# Questions on a minibinder for a HotDog ACOT-type domain

The target is a HotDog ACOT-type domain-containing protein.

Target sequence: MYTARMNSPETPDTPPTTPDTPAPVQPAPRSSARMLELVFPKDLNGHGTAFGGFVLSMMDKAASMAAIRHCQGEVVTARMEAVDFHLPIRRGDAIALEAEVIHTGRTSMRVKVDVFRETLATGKQELATSGVFVFVAVDASGRPRPIVRG

Starting binder: GRGPPMRLRFDDEGRLVEVELDIFDPDDPEESRARLREALAQLRELMKSDKPNVREWAAQFADFVEFLLQ

Co-folded model of the target and the binder:
Amino acid sequence: MYTARMNSPETPDTPPTTPDTPAPVQPAPRSSARMLELVFPKDLNGHGTAFGGFVLSMMDKAASMAAIRHCQGEVVTARMEAVDFHLPIRRGDAIALEAEVIHTGRTSMRVKVDVFRETLATGKQELATSGVFVFVAVDASGRPRPIVRG
Amino acid sequence: GRGPPMRLRFDDEGRLVEVELDIFDPDDPEESRARLREALAQLRELMKSDKPNVREWAAQFADFVEFLLQ
């Protein structure tokens, strides 16, 4: 703290340990997305584990958000590659999803999606499902458009 | 050369363990929808499986494919 104090009744002169204003709000990530979701009983099969289709739908949603942010427009799901179900997601778990654009083609984006099962009481996370979703950027007529990033 | 629109692998207990879905044709939007419909038809056949876990996974995945068709 080397800023000299300047005090008038309306202008505090003591910097930097505690500014009078809140820290600025950080902008949304440009090429990634995170989701935290509860798993409800209706999303569990008869063995008490989450249905794969439910997990896939959540992965698609998280990945699409990353892709939309990346290309600043509409996207369509083109492909799902190497989706692996490593661990079951069980009653009482939450799922934490992390999606990130890992490759950009002319009109396409590859989005890595990791799904962690989380024990809410401890915060322990374990990788349960992973995969790559491929999206294509589209214009208002639904045709592929080039991805241009500044 | 292009492979099938969907490949699934189930373990011995009927749990879905691996998924590939390849649906988009940039030059032919109707072909893209046709590939989704083909995948859906395969899932509807799997919903007739005598393995309960296969039927359950097929039904849930069919809901996801229908979501993509919208």

All structures and binding outcomes here come from computation, not measurement.

## The paired strand and its neighbours

Q: Do the binder mutations V17L, V19A and F24Y favour predicted binding or disfavour it?

A: Neither, it seems, so the starting design remains the baseline. V17 and V19, on the binder's second strand, make backbone hydrogen bonds to target F85 and V83, while loop residue F24 rests against target V76, A78, V136 and P144. The mutant cannot be placed reliably, so contacts cannot explain the tie.

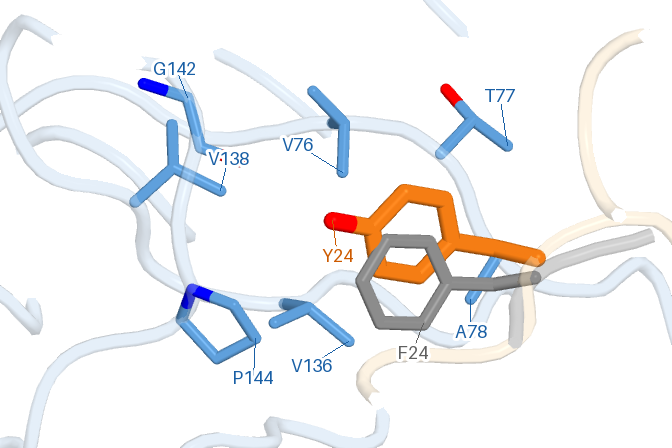
F24Y, with the old side chain gray, the new one orange, and target residues including V76, A78 and V136 blue. The close-ups each come from a single predicted structure, whose polar contacts are dashed; a bond that most other predictions lack is treated as absent in the text.

Q: Is predicted binding better after L16E, L21Q and W57A, or not?

A: Not better, but worse. In the baseline, L16 covers target F85, L21 meets target M80, and W57, on the second helix, lies against target F51 and G52. The mutant's position is uncertain, but losing hydrophobic cover is a plausible cause.

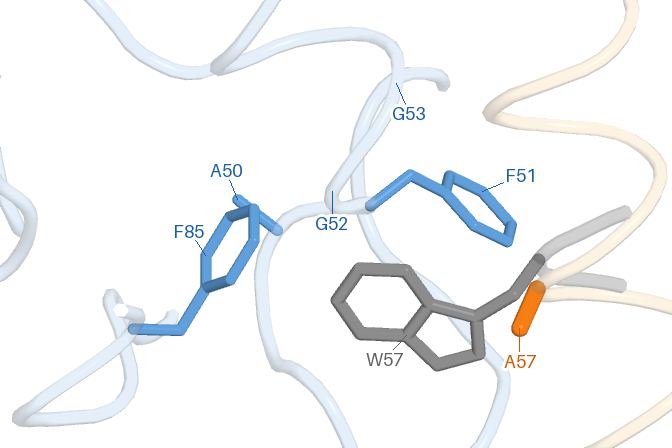
W57A, overlaid on the earlier pose, near target F51 and G52.

Q: What are L21M, N53Q and L68G likely to do to binding?

A: Likely nothing. Methionine, also hydrophobic, preserves leucine's backbone bond and packing with target M80. On the helix, Q53 gains a hydrogen bond to target N45, and G68 replaces a leucine that only grazed the target. None is kept.

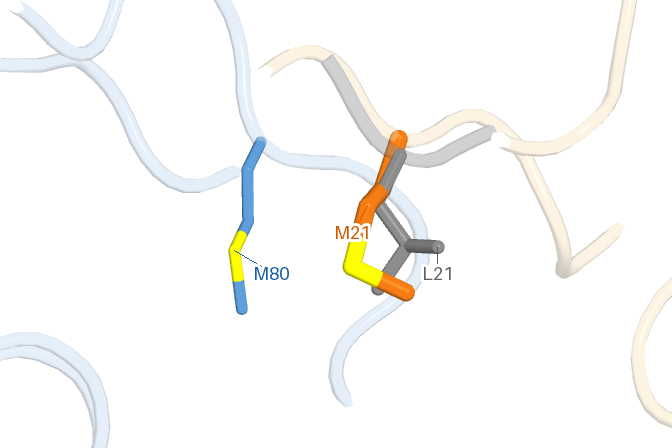
L21M beside target M80.

Q: Is the I23A and F24P mutant predicted to improve on the baseline?

A: No, it is a step backward. Both original loop residues pack against target A78 and hydrogen-bond to its backbone. Alanine offers less surface, and proline restricts the backbone and lacks an amide hydrogen. That may disrupt the pairing, though no dependable model of the complex confirms it.

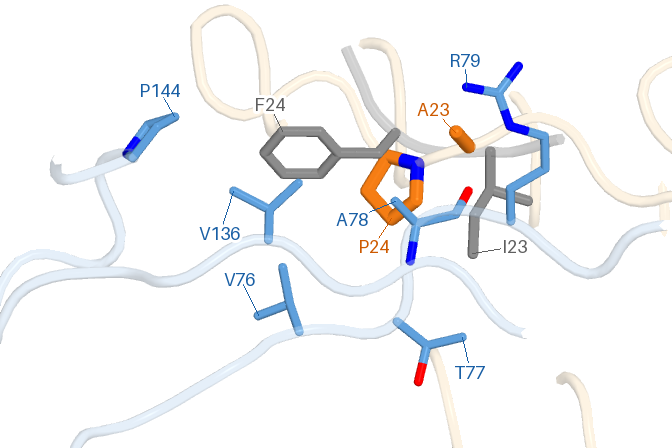
I23A and F24P, overlaid on the earlier pose, near target V76, A78 and R79.

## Where strand and helix meet the target

Q: Should we expect Q60Y and F64H to strengthen or weaken the complex?

A: Weaken it. On the helix, Q60 only brushes the target, whereas F64 sits against target L56, S57, D60 and M80. The new contacts are uncertain, but polar histidine may suit that leucine and methionine poorly. The bulky tyrosine could also contribute.

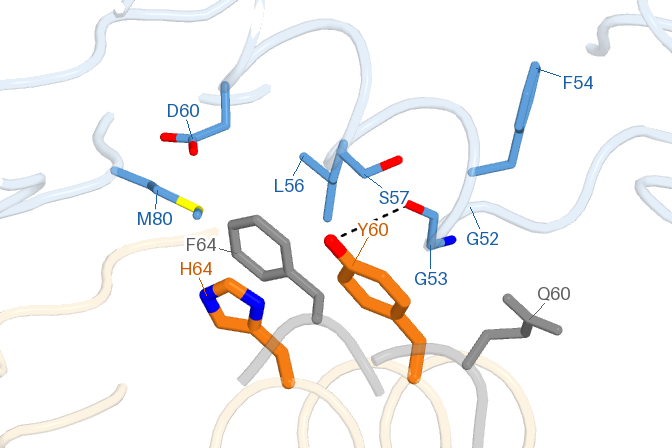
Q60Y and F64H with target G53, L56, S57 and M80.

Q: Does the V19Y and E56N mutant show enhanced predicted affinity?

A: No, diminished. In the baseline, V19 touches target M80 and helix residue E56 leans on target F51. Tyrosine may be too large for this strand position, but the mutant has no reliable placement, and neither mutation can be singled out.

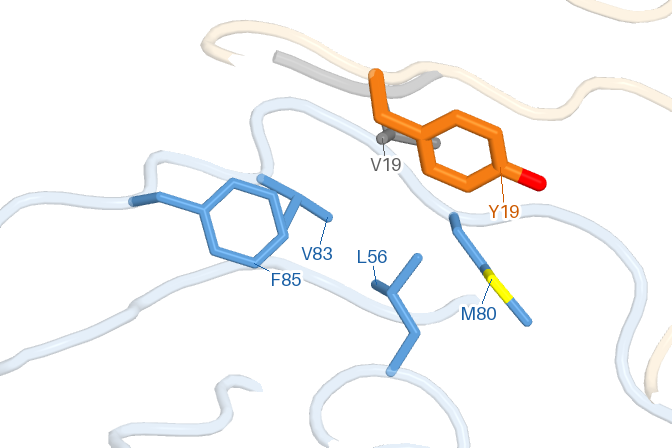
V19Y among target L56, M80, V83 and F85.

Q: Do E18T and F64W favour modelled binding or disfavour it?

A: Neither, it seems. T18 removes a negative charge near target D84, hydrogen-bonds to it instead, and touches target A82. W64 retains target L56 and M80 and reaches target G53. Lost packing at binder I23 and F24 may offset these gains, and the baseline stands.

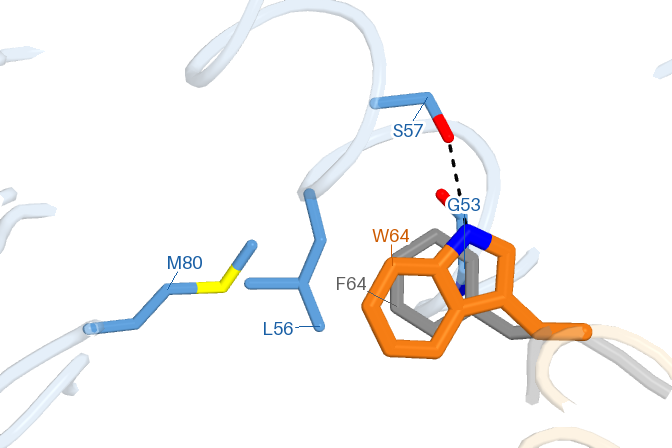
F64W near target G53, L56 and M80, with the old binder overlaid on the new pose.

Q: Is computed binding better after V17I and F64W, or not?

A: No, it is worse. V17 pairs with target F85 through its backbone, which isoleucine could also do in principle. With no trustworthy picture of either new side chain, the loss is unexplained.

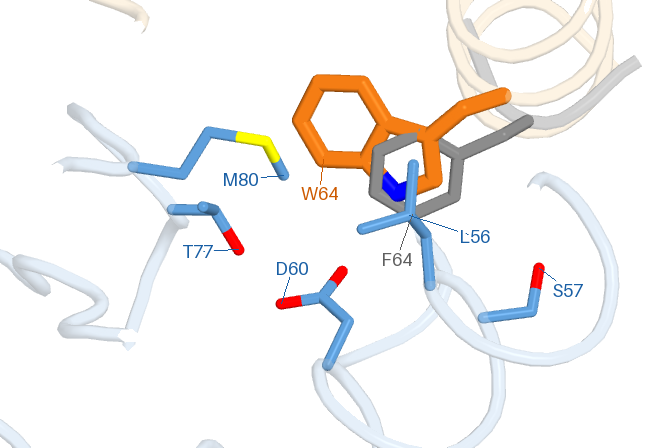
F64W with target L56, S57, D60 and M80.

Q: What are V19L and D22E likely to do to binding?

A: Likely enhance it, and this mutant becomes the baseline. L19 keeps the backbone bond to target V83 while shifting its packing from target M80 to L56. Further along the strand, E22 forms a salt bridge with target R79, which D22 merely touched. Each side chain is one carbon longer, so extra reach at either position may help.

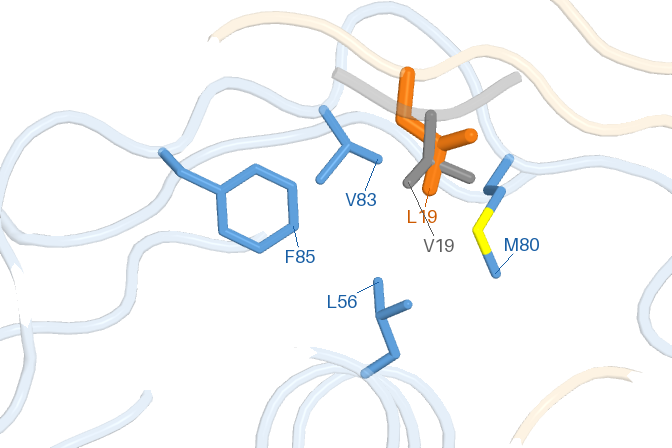
V19L among target L56, M80, V83 and F85.

## The loops flanking the strand

Q: Is the L16I, K51E and F67Q mutant predicted to be an improvement?

A: Yes, a large one, and all three mutations carry forward. The contacts do not explain it. I16 lies against target F85 as leucine did, and neither loop position 51 nor helix position 67 engages the target consistently, before or after.

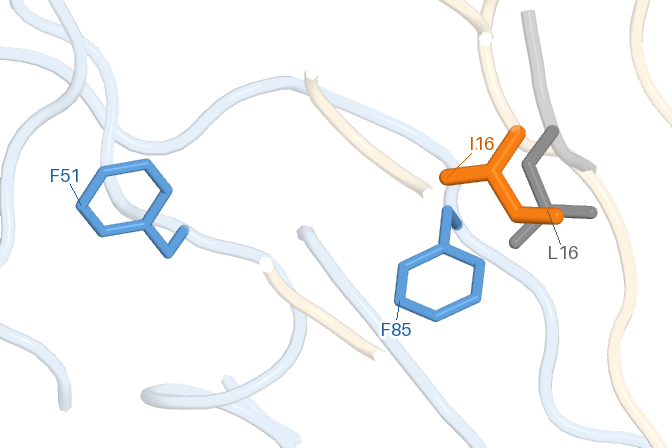
L16I beside target F51 and F85.

Q: Are P26V and E56D expected to strengthen or weaken the complex?

A: Weaken it. Loop residue P26 covers target V76, V136 and P144, and valine loses the first of these. Proline's rigid ring may help shape the loop. Meanwhile, E56 skims target N45, G46 and H47, and the shorter aspartate skims only H47.

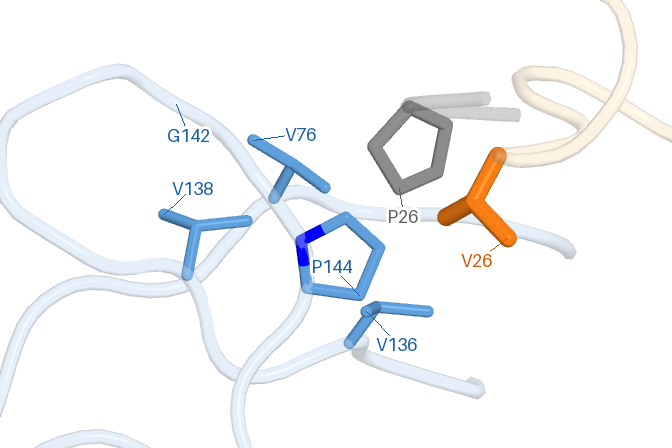
P26V with target V76, V136 and P144.

## The central hydrophobic patch

Q: Does the E18S and F64W mutant show enhanced predicted affinity over the baseline?

A: Yes, enhanced, and both mutations are kept. S18 makes little contact but removes the like charge beside target D84. F64 was touching target G53, S57 and M80. Tryptophan adds packing on target L56 and hydrogen-bonds to target S57, something phenylalanine's ring is not equipped for. Binder L21 also gains packing on target M80. Since F64W earlier accompanied a tie and a loss, any benefit from it probably depends on context.

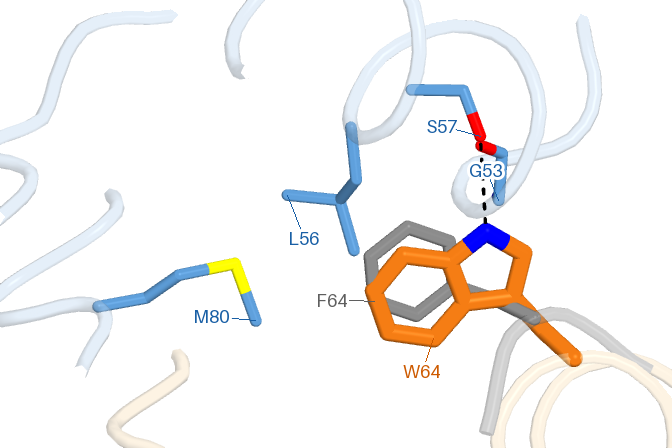
F64W among target G53, L56, S57 and M80.

Q: Do L19W and E56H favour predicted binding or disfavour it?

A: They disfavour it. W19 adds contacts with target M80 and F85, but binder I16 loses its hold on that phenylalanine. H56 also gives up the hydrogen bond that E56 now makes to target H47. Crowding or the missing bond may outweigh the gains, which include a salt bridge from binder R9 to target D84.

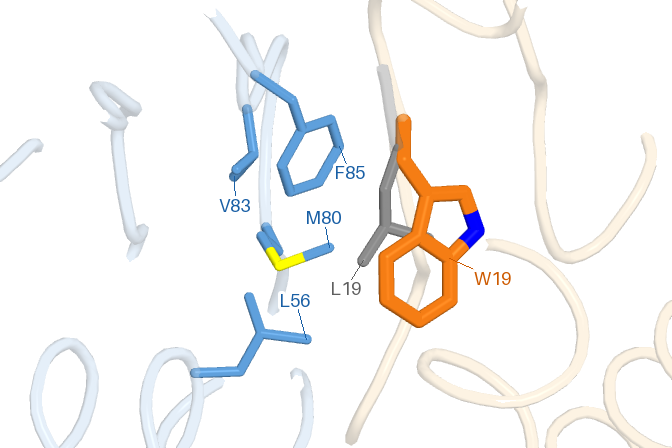
L19W among target L56, M80, V83 and F85.

## The edges of the interface

Q: Is modelled binding better after E22I and P26W, or not?

A: No, it is far worse. In this baseline E22 only grazes target R79; isoleucine packs there but offers no opposite charge. W26 loses proline's contact with target V138, while binder F24 and D27 lose their packing on target V76 and P144, respectively. The large ring may distort the loop.

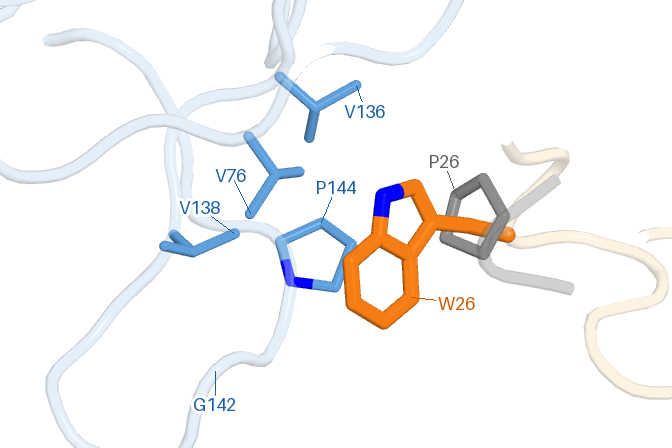
P26W near target V76, V136, V138 and P144, with the old binder overlaid on the new pose.

Q: What are E22K and E56H likely to do to binding?

A: Likely diminish it greatly. K22 makes as little contact as glutamate did, but its positive charge may repel target R79. H56 touches target N45 instead of hydrogen-bonding to target H47. Binder L21 and P26 lose packing too, so the disturbance appears to spread.

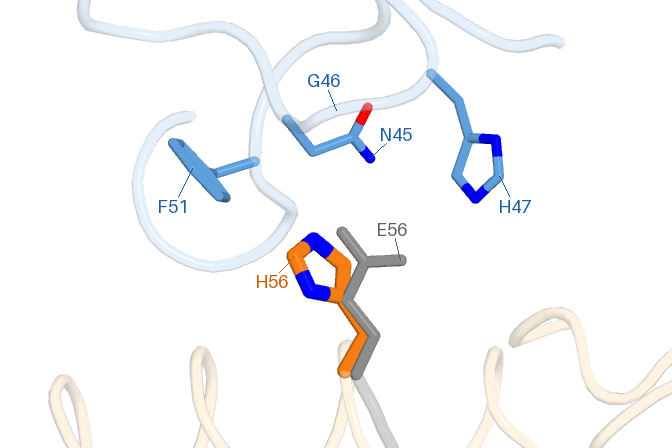
E56H with target N45, G46, H47 and F51.

Q: Is the E20Q and I23F mutant predicted to improve on the baseline?

A: No, it is a long step backward. Strand position 20 makes little contact either way. I23 bonds to the backbone of target A78 and lies against target R79 and M80, whereas F23 merely packs against A78. Binder P26 also loses target V76, V136 and V138, suggesting a displaced loop. A restored salt bridge from E22 to target R79 does not compensate.

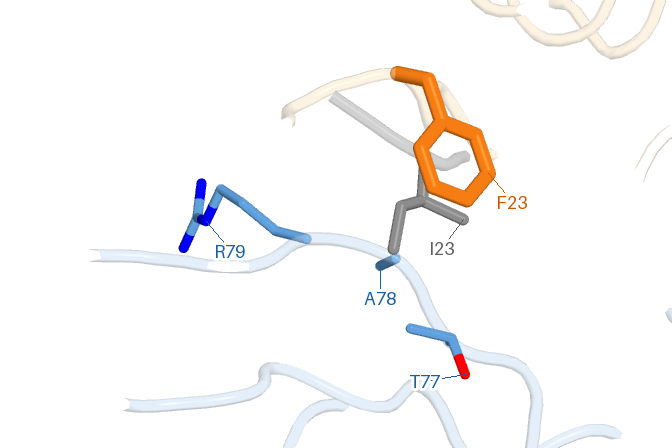
I23F near target T77, A78 and R79, with the old binder overlaid on the new pose.

## The whole interface

The best design carries L16I, E18S, V19L, D22E, K51E, F64W and F67Q, and is predicted to bind far better than the start.

Final binder: GRGPPMRLRFDDEGRIVSLELEIFDPDDPEESRARLREALAQLRELMKSDEPNVREWAAQFADWVEQLLQ

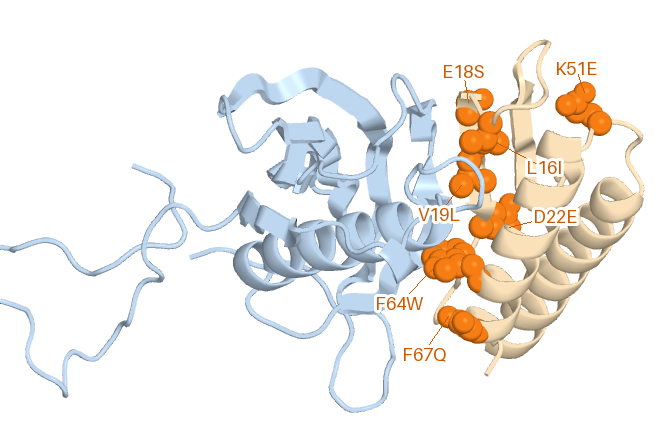
The final complex, with the target pale blue, the binder pale orange, and side chains that differ from the start as orange spheres.

The predictions favour a binder whose backbone pairs with target F85, V83, M80 and A78, through V17, L19, L21, I23 and F24. Medium-sized hydrophobic side chains suit this stretch: I16 on target F85, L19 on target L56, and L21 and I23 on target M80. Beyond it, F24 covers target V76, and compact P26 fits against target V76, V136, V138 and P144.

From the helix, the predictions favour aromatic F61 and W64 over target L56, Q60 against target F51, and hydrogen bonds from W64 and E56 to target S57 and H47. They also lean towards a small neutral residue at 18, beside target D84, and glutamate at 22, near target R79. E51 and Q67 accompany a large gain without any clear interface role.

The predictions discourage bulky aromatics at binder positions 19, 23 and 26, proline at 24, histidine at 64, and replacing glutamate at 22 or 56. Because every mutant combines changes, each of these single-position preferences remains an inference.